User: The target is bovine chorionic somatomammotropin hormone 2.

Target sequence: ISCPSCGPDMFVSLQKSLIDVFINAASLSHDFHNLSTIMFNEFDEKYAQGKLYYINATKSCHTNSFHTPEERDKAQQMNNEDLSKWTLVLLYSWNNPLYYLLLELRNMKNLSEAVISSAMEIENMSEKLQAFIESQFRKIIVPVLKMIHEVSDTWSRFSSMTFSDEDRSISEYYNLFYCLRRDSRKVDMYIKILTCRTRKTC

Starting binder: MFTRSERRFFKQPFLIEVVKAYEKGMTFEELMDYLFSPDGPLGPEFRELIFKNRAEVRELMRRYWEEFKEEFQ

Model: All structures and effects on binding described here are computed predictions, not laboratory measurements.

User: What does K20L do? The binder's K20, in helix 1, only grazes target H149.

Model: This mutation is predicted to be helpful, and the mutant becomes the current lead. Leucine settles against target H149, probably because a branched, nonpolar side chain covers the ring better than a flexible, charged one.

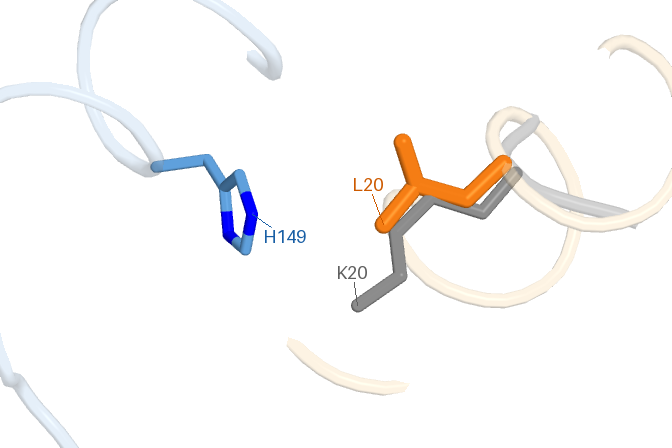
K20L beside target H149, with the old side chain gray, the new one orange and target residues blue. Only one of the repeated predictions is pictured each time, with dashes for its possible hydrogen bonds; the text counts only contacts that most of the models share.

User: What about R8F? Binder R8, also in helix 1, lies against target E123 and E127 and forms salt bridges with both.

Model: The swap is predicted to be harmless, with no gain, so it is not kept. The phenylalanine rests on target N95, L98, E123, S126 and E127, while binder R4 picks up a salt bridge to E123. Together these may offset the lost charge pairs.

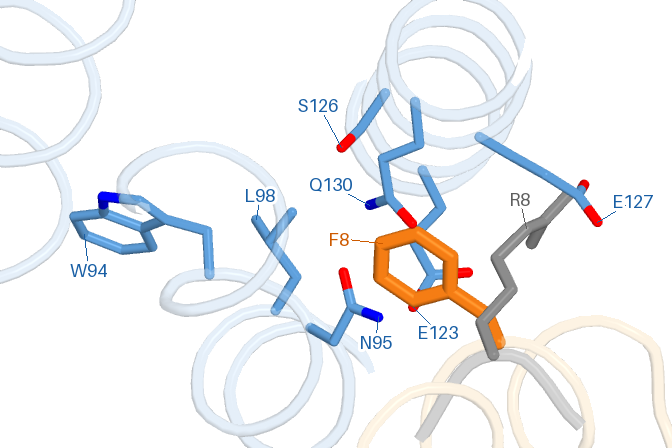
R8F among target N95, L98, E123, S126 and E127.

User: Farther along helix 1, V19 sits against target V142. How does V19F fare?

Model: It is predicted to be harmful, and valine stays. The ring reaches target K146 as well as V142, but binder E23 loses its salt bridge to K146, and binder I16 and F68 lose contacts there too. The added bulk seems to disturb its neighbors.

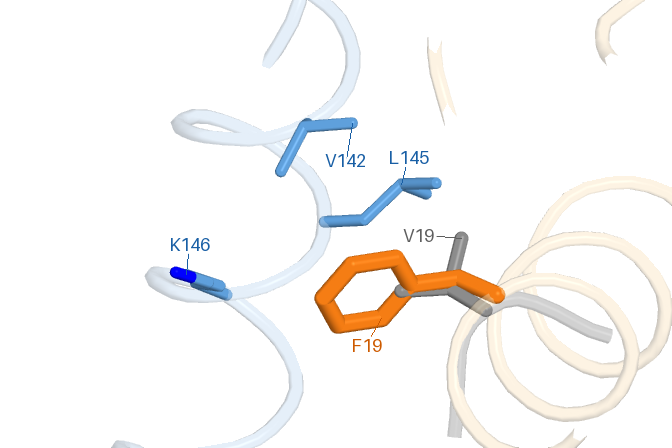
V19F with target V142, L145 and K146.

User: And F10W, where the helix 1 phenylalanine leans on target W155?

Model: The predicted effect is neutral, leaving the current lead unchanged. Tryptophan only brushes target W155 and M161, while binder E17 gains a hydrogen bond to W155, which may compensate for the looser fit.

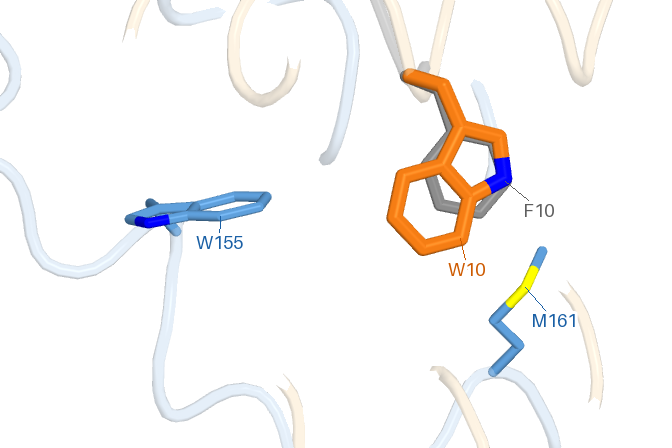
F10W near target W155 and M161.

User: What happens with S5H/F9T/L20R in helix 1? Binder S5 touches target Y99 and hydrogen-bonds to E123, binder F9 nestles among target N96, Y99 and Y100, and binder L20 covers target H149.

Model: This mutant is predicted to be very harmful and is dropped. H5 keeps serine's contacts, but T9 loses target Y100 while reaching F158, and R20 hardly meets target H149. Losing the aromatic ring, the leucine or both could be responsible; the combination cannot separate them.

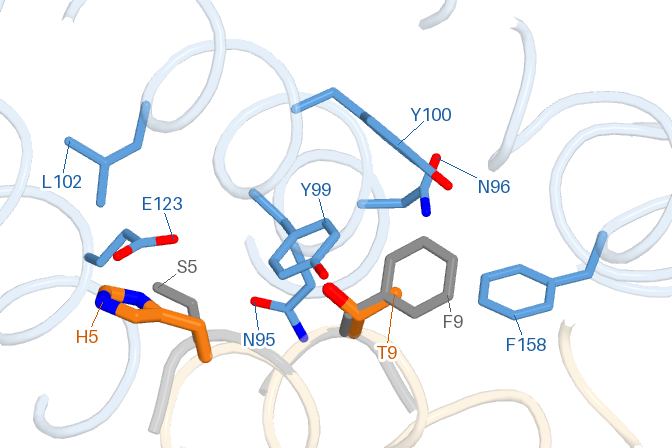
F9T and S5H with target N96, Y99, Y100, E123 and F158.

User: In helix 3, F68 contacts target I141 and V142. What does F68W do?

Model: It is predicted to be harmful, so the current lead keeps F68. Tryptophan retains both contacts and adds target R138, while binder K11 loses its hydrogen bond to target Q130. The larger ring may shift the binder, though the contacts give no clear explanation.

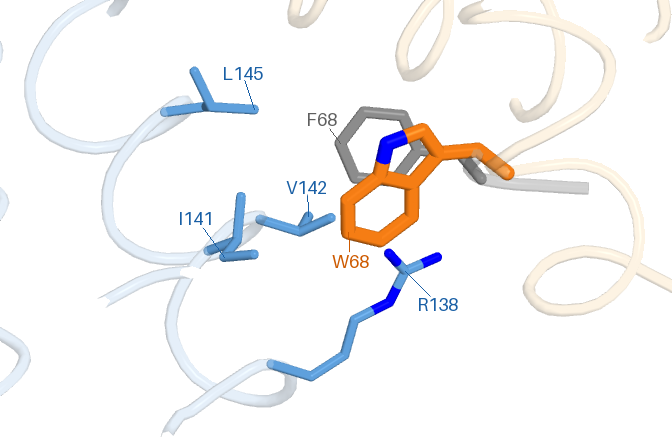
F68W beside target R138, I141, V142 and L145.

User: K11, in helix 1, has that bond to target Q130 and a salt bridge to E134. What about K11H?

Model: Histidine is predicted to be harmful here and is not adopted. It hydrogen-bonds to target E134, but the salt bridge and the Q130 bond disappear. Being shorter and mostly uncharged, it is probably a poor partner for the glutamate.

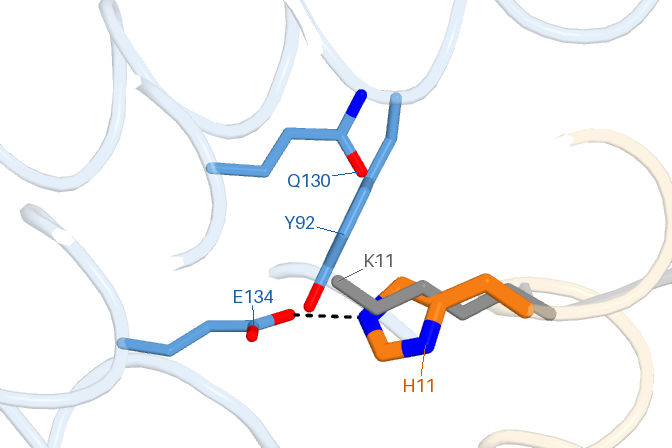
K11H with target Y92, Q130 and E134.

User: And K11L, replacing the same partner of target Q130 and E134?

Model: That is predicted to be very harmful, so lysine remains. Leucine merely skims target Q130 and offers E134 neither a charge nor a hydrogen bond, which may be why it fares worse than histidine.

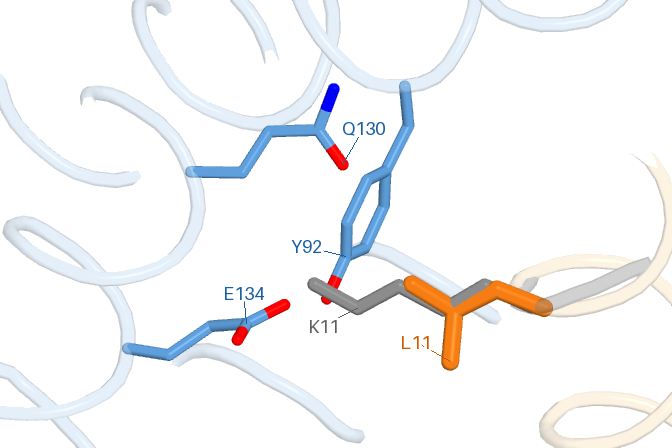
K11L with target Y92, Q130 and E134.

User: How does K11R/Q12S/F68L compare? Besides that lysine, it changes Q12 in helix 1, which touches target Y92 and I148, and binder F68, on target I141 and V142.

Model: The trio is predicted to be harmless but no better, and the current lead stands. R11 preserves the salt bridge to target E134, S12 keeps target Y92, and L68 makes only glancing contacts. Set beside the histidine and leucine mutants, this suggests that positive charge is what matters at position 11.

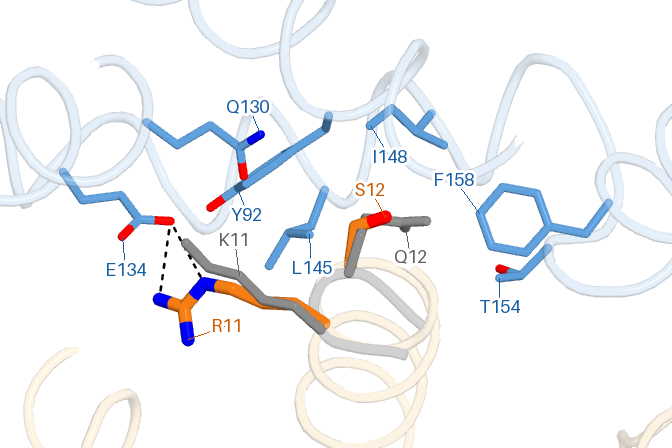
Q12S and K11R near target Y92, Q130, E134 and I148.

User: What if Q12W replaces the glutamine lying on target Y92 and I148?

Model: It is predicted to be neutral and is not carried forward. Tryptophan keeps both contacts and spreads onto target L145, H149, S152 and T154, while binder R4 loses its salt bridge to target E127. Covering more surface here apparently brings no net benefit.

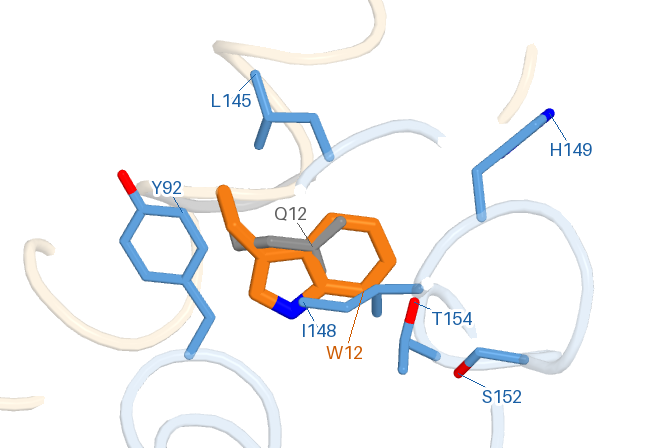
Q12W among target Y92, L145, I148, H149, S152 and T154.

User: What about S5Y/L20I/L42S? Binder S5 meets target Y99 and E123, binder L20 meets target H149, and L42, in a binder loop, rests on target W155.

Model: Together they are predicted to be harmless, without displacing the current lead. Y5 lies against target L102 and E123, while I20 and S42 keep their predecessors' partners. Binder R4 and R8 lose their salt bridges to target E127, but new hydrogen bonds elsewhere may compensate. Isoleucine plausibly does the same nonpolar job as leucine.

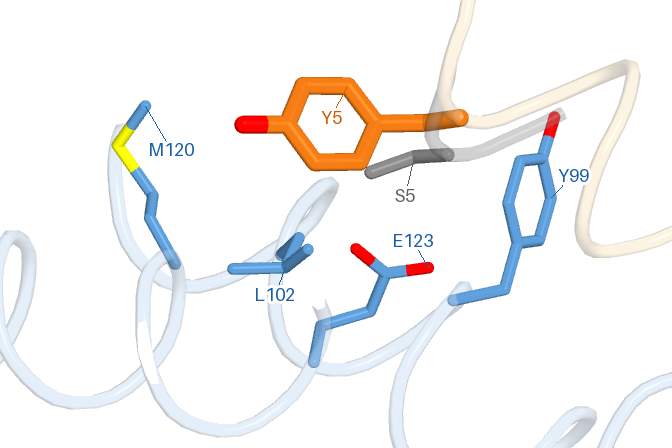
S5Y with target Y99, L102, M120 and E123.

User: E67, in helix 3, scarcely reaches target R138. What does E67F do?

Model: It is predicted to be slightly helpful, and this mutant becomes the current lead. The ring lies against target R138 and I141, and its backbone hydrogen-bonds to R138. Binder Q12 and F68 also gain contact with target L145. Phenylalanine probably extends the nonpolar patch, since arginine offers a packing surface as well as a charge.

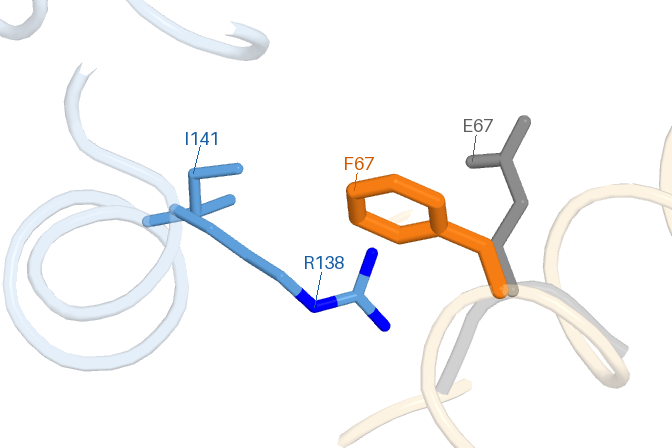
E67F beside target R138 and I141.

User: Binder Q12 now touches target Y92, L145 and I148. How does Q12G fare?

Model: Removing the side chain is predicted to be harmless, though the current lead keeps glutamine. Glycine has just faint contact with target L145 and W155. With tryptophan also tolerated, this side chain seems to contribute little.

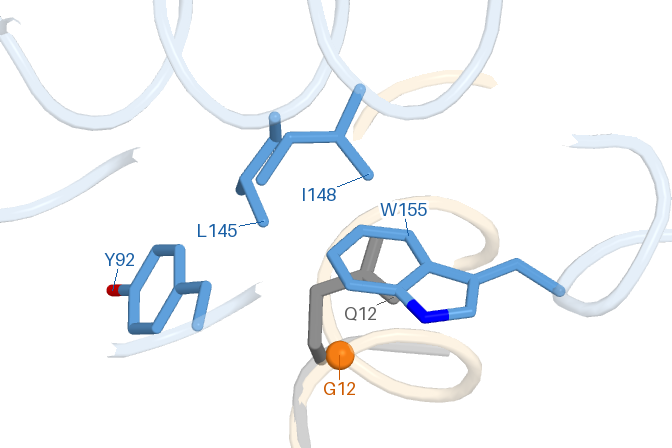
Q12G with target Y92, L145, I148 and W155.

User: And K11R/L20K/F67L? Binder K11 pairs with target Q130 and E134, binder L20 with target H149, and binder F67 with target R138 and I141.

Model: The combination is predicted to be very harmful and is discarded. R11 holds the salt bridge to target E134, but K20 nearly loses target H149, and L67 retains only the backbone bond to target R138. Two helpful nonpolar contacts are undone, a likelier cause than the previously tolerated arginine, although no mutation is isolated here.

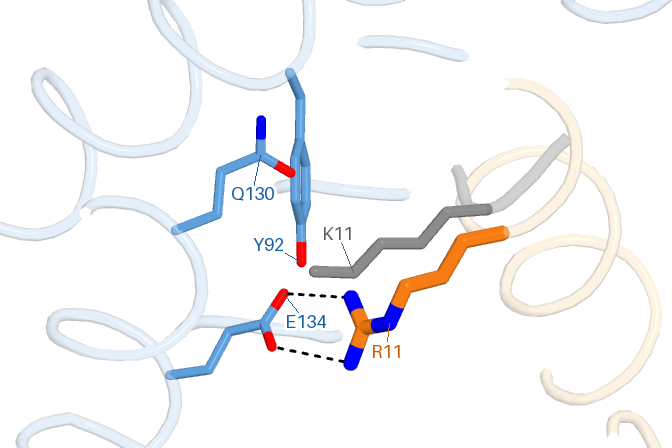
K11R near target Y92, Q130 and E134.

User: What about E45L? This helix 3 glutamate lightly brushes target S159.

Model: The mutation is predicted to be neutral, so E45 stays. Leucine finds target T162, while binder Q12 and F72 lose contact with target L145 and V142, respectively. Gains and losses may simply cancel.

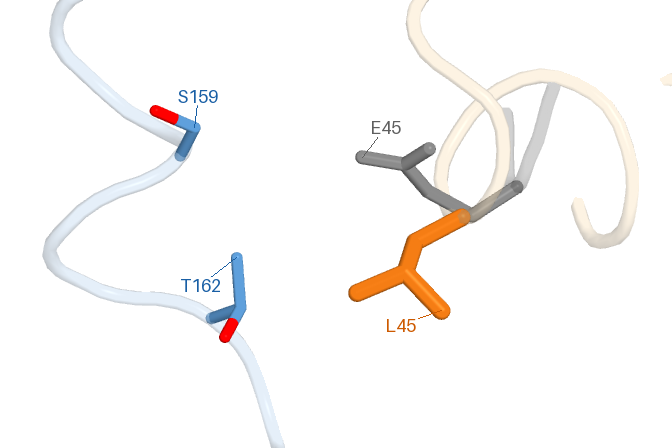
E45L beside target S159 and T162.

User: How does S5R/R8F/F68L do? Binder S5 contacts target Y99 and E123, binder R8 bonds to target N95, E123 and E127, and binder F68 sits on target I141, V142 and L145.

Model: This set is predicted to be slightly helpful and becomes the current lead. R5 forms a salt bridge with target E123, hydrogen-bonds to the Y99 backbone and lies along Y99 and L102. F8 covers target N95, E123, E127 and Q130, while L68 keeps only a loose hold on its patch. Binder R4 also gains a salt bridge to target E123. R4 and R5 may take over the charge pairing while F8 supplies packing, but no single mutation can be credited.

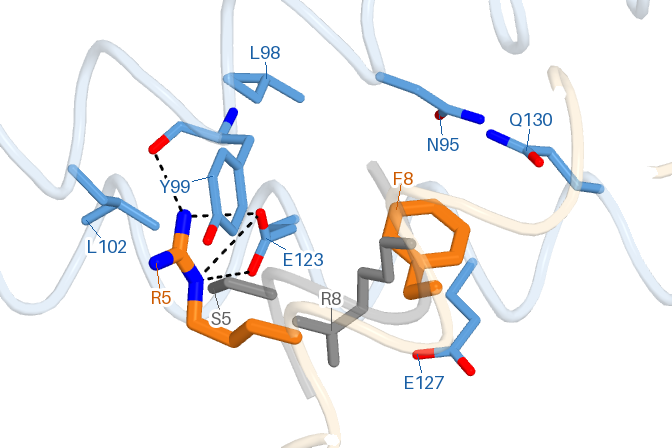
R8F and S5R among target N95, Y99, L102, E123, E127 and Q130.

User: Which design is best overall?

Model: The current lead, carrying S5R/R8F/K20L/E67F/F68L, is predicted to bind far better than the starting binder, and its interface is modelled with confidence.

Final sequence: MFTRRERFFFKQPFLIEVVLAYEKGMTFEELMDYLFSPDGPLGPEFRELIFKNRAEVRELMRRYWEFLKEEFQ

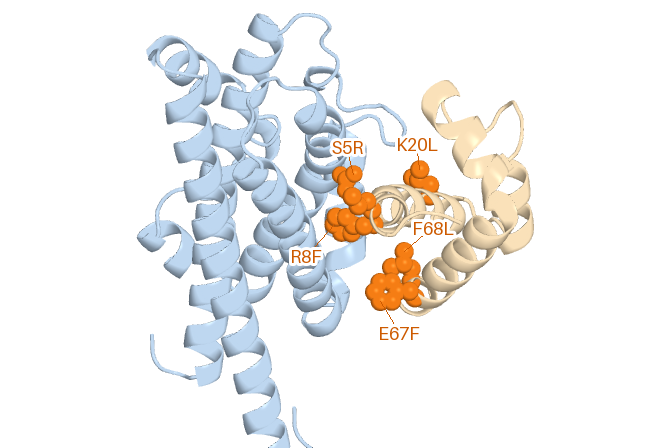
The final complex, with the target pale blue, the binder pale orange and the mutated side chains as orange spheres.

User: What does this target want from a binder?

Model: The predictions favor an interface carried by helix 1, with support from helix 3. The clearest preferences are a positive charge at binder position 11 for target E134, and a branched nonpolar residue at 20 for target H149. Phenylalanine at 67, against target R138 and I141, adds a little.

Evidence from combined mutations is less certain, but it supports keeping binder F9 against target Y99 and Y100, and pairing arginine at 5 with phenylalanine at 8 near target E123 and E127. The best model also surrounds target W155 with binder residues including F10, P13, F14 and F46, and joins binder E23 to target K146.

Binder positions 10, 12 and 45 tolerate the substitutions tried without gaining from them. The predictions disfavor an uncharged residue at 11, a long positive side chain at 20, and extra bulk at 19 or 68, even when that bulk touches more of the target.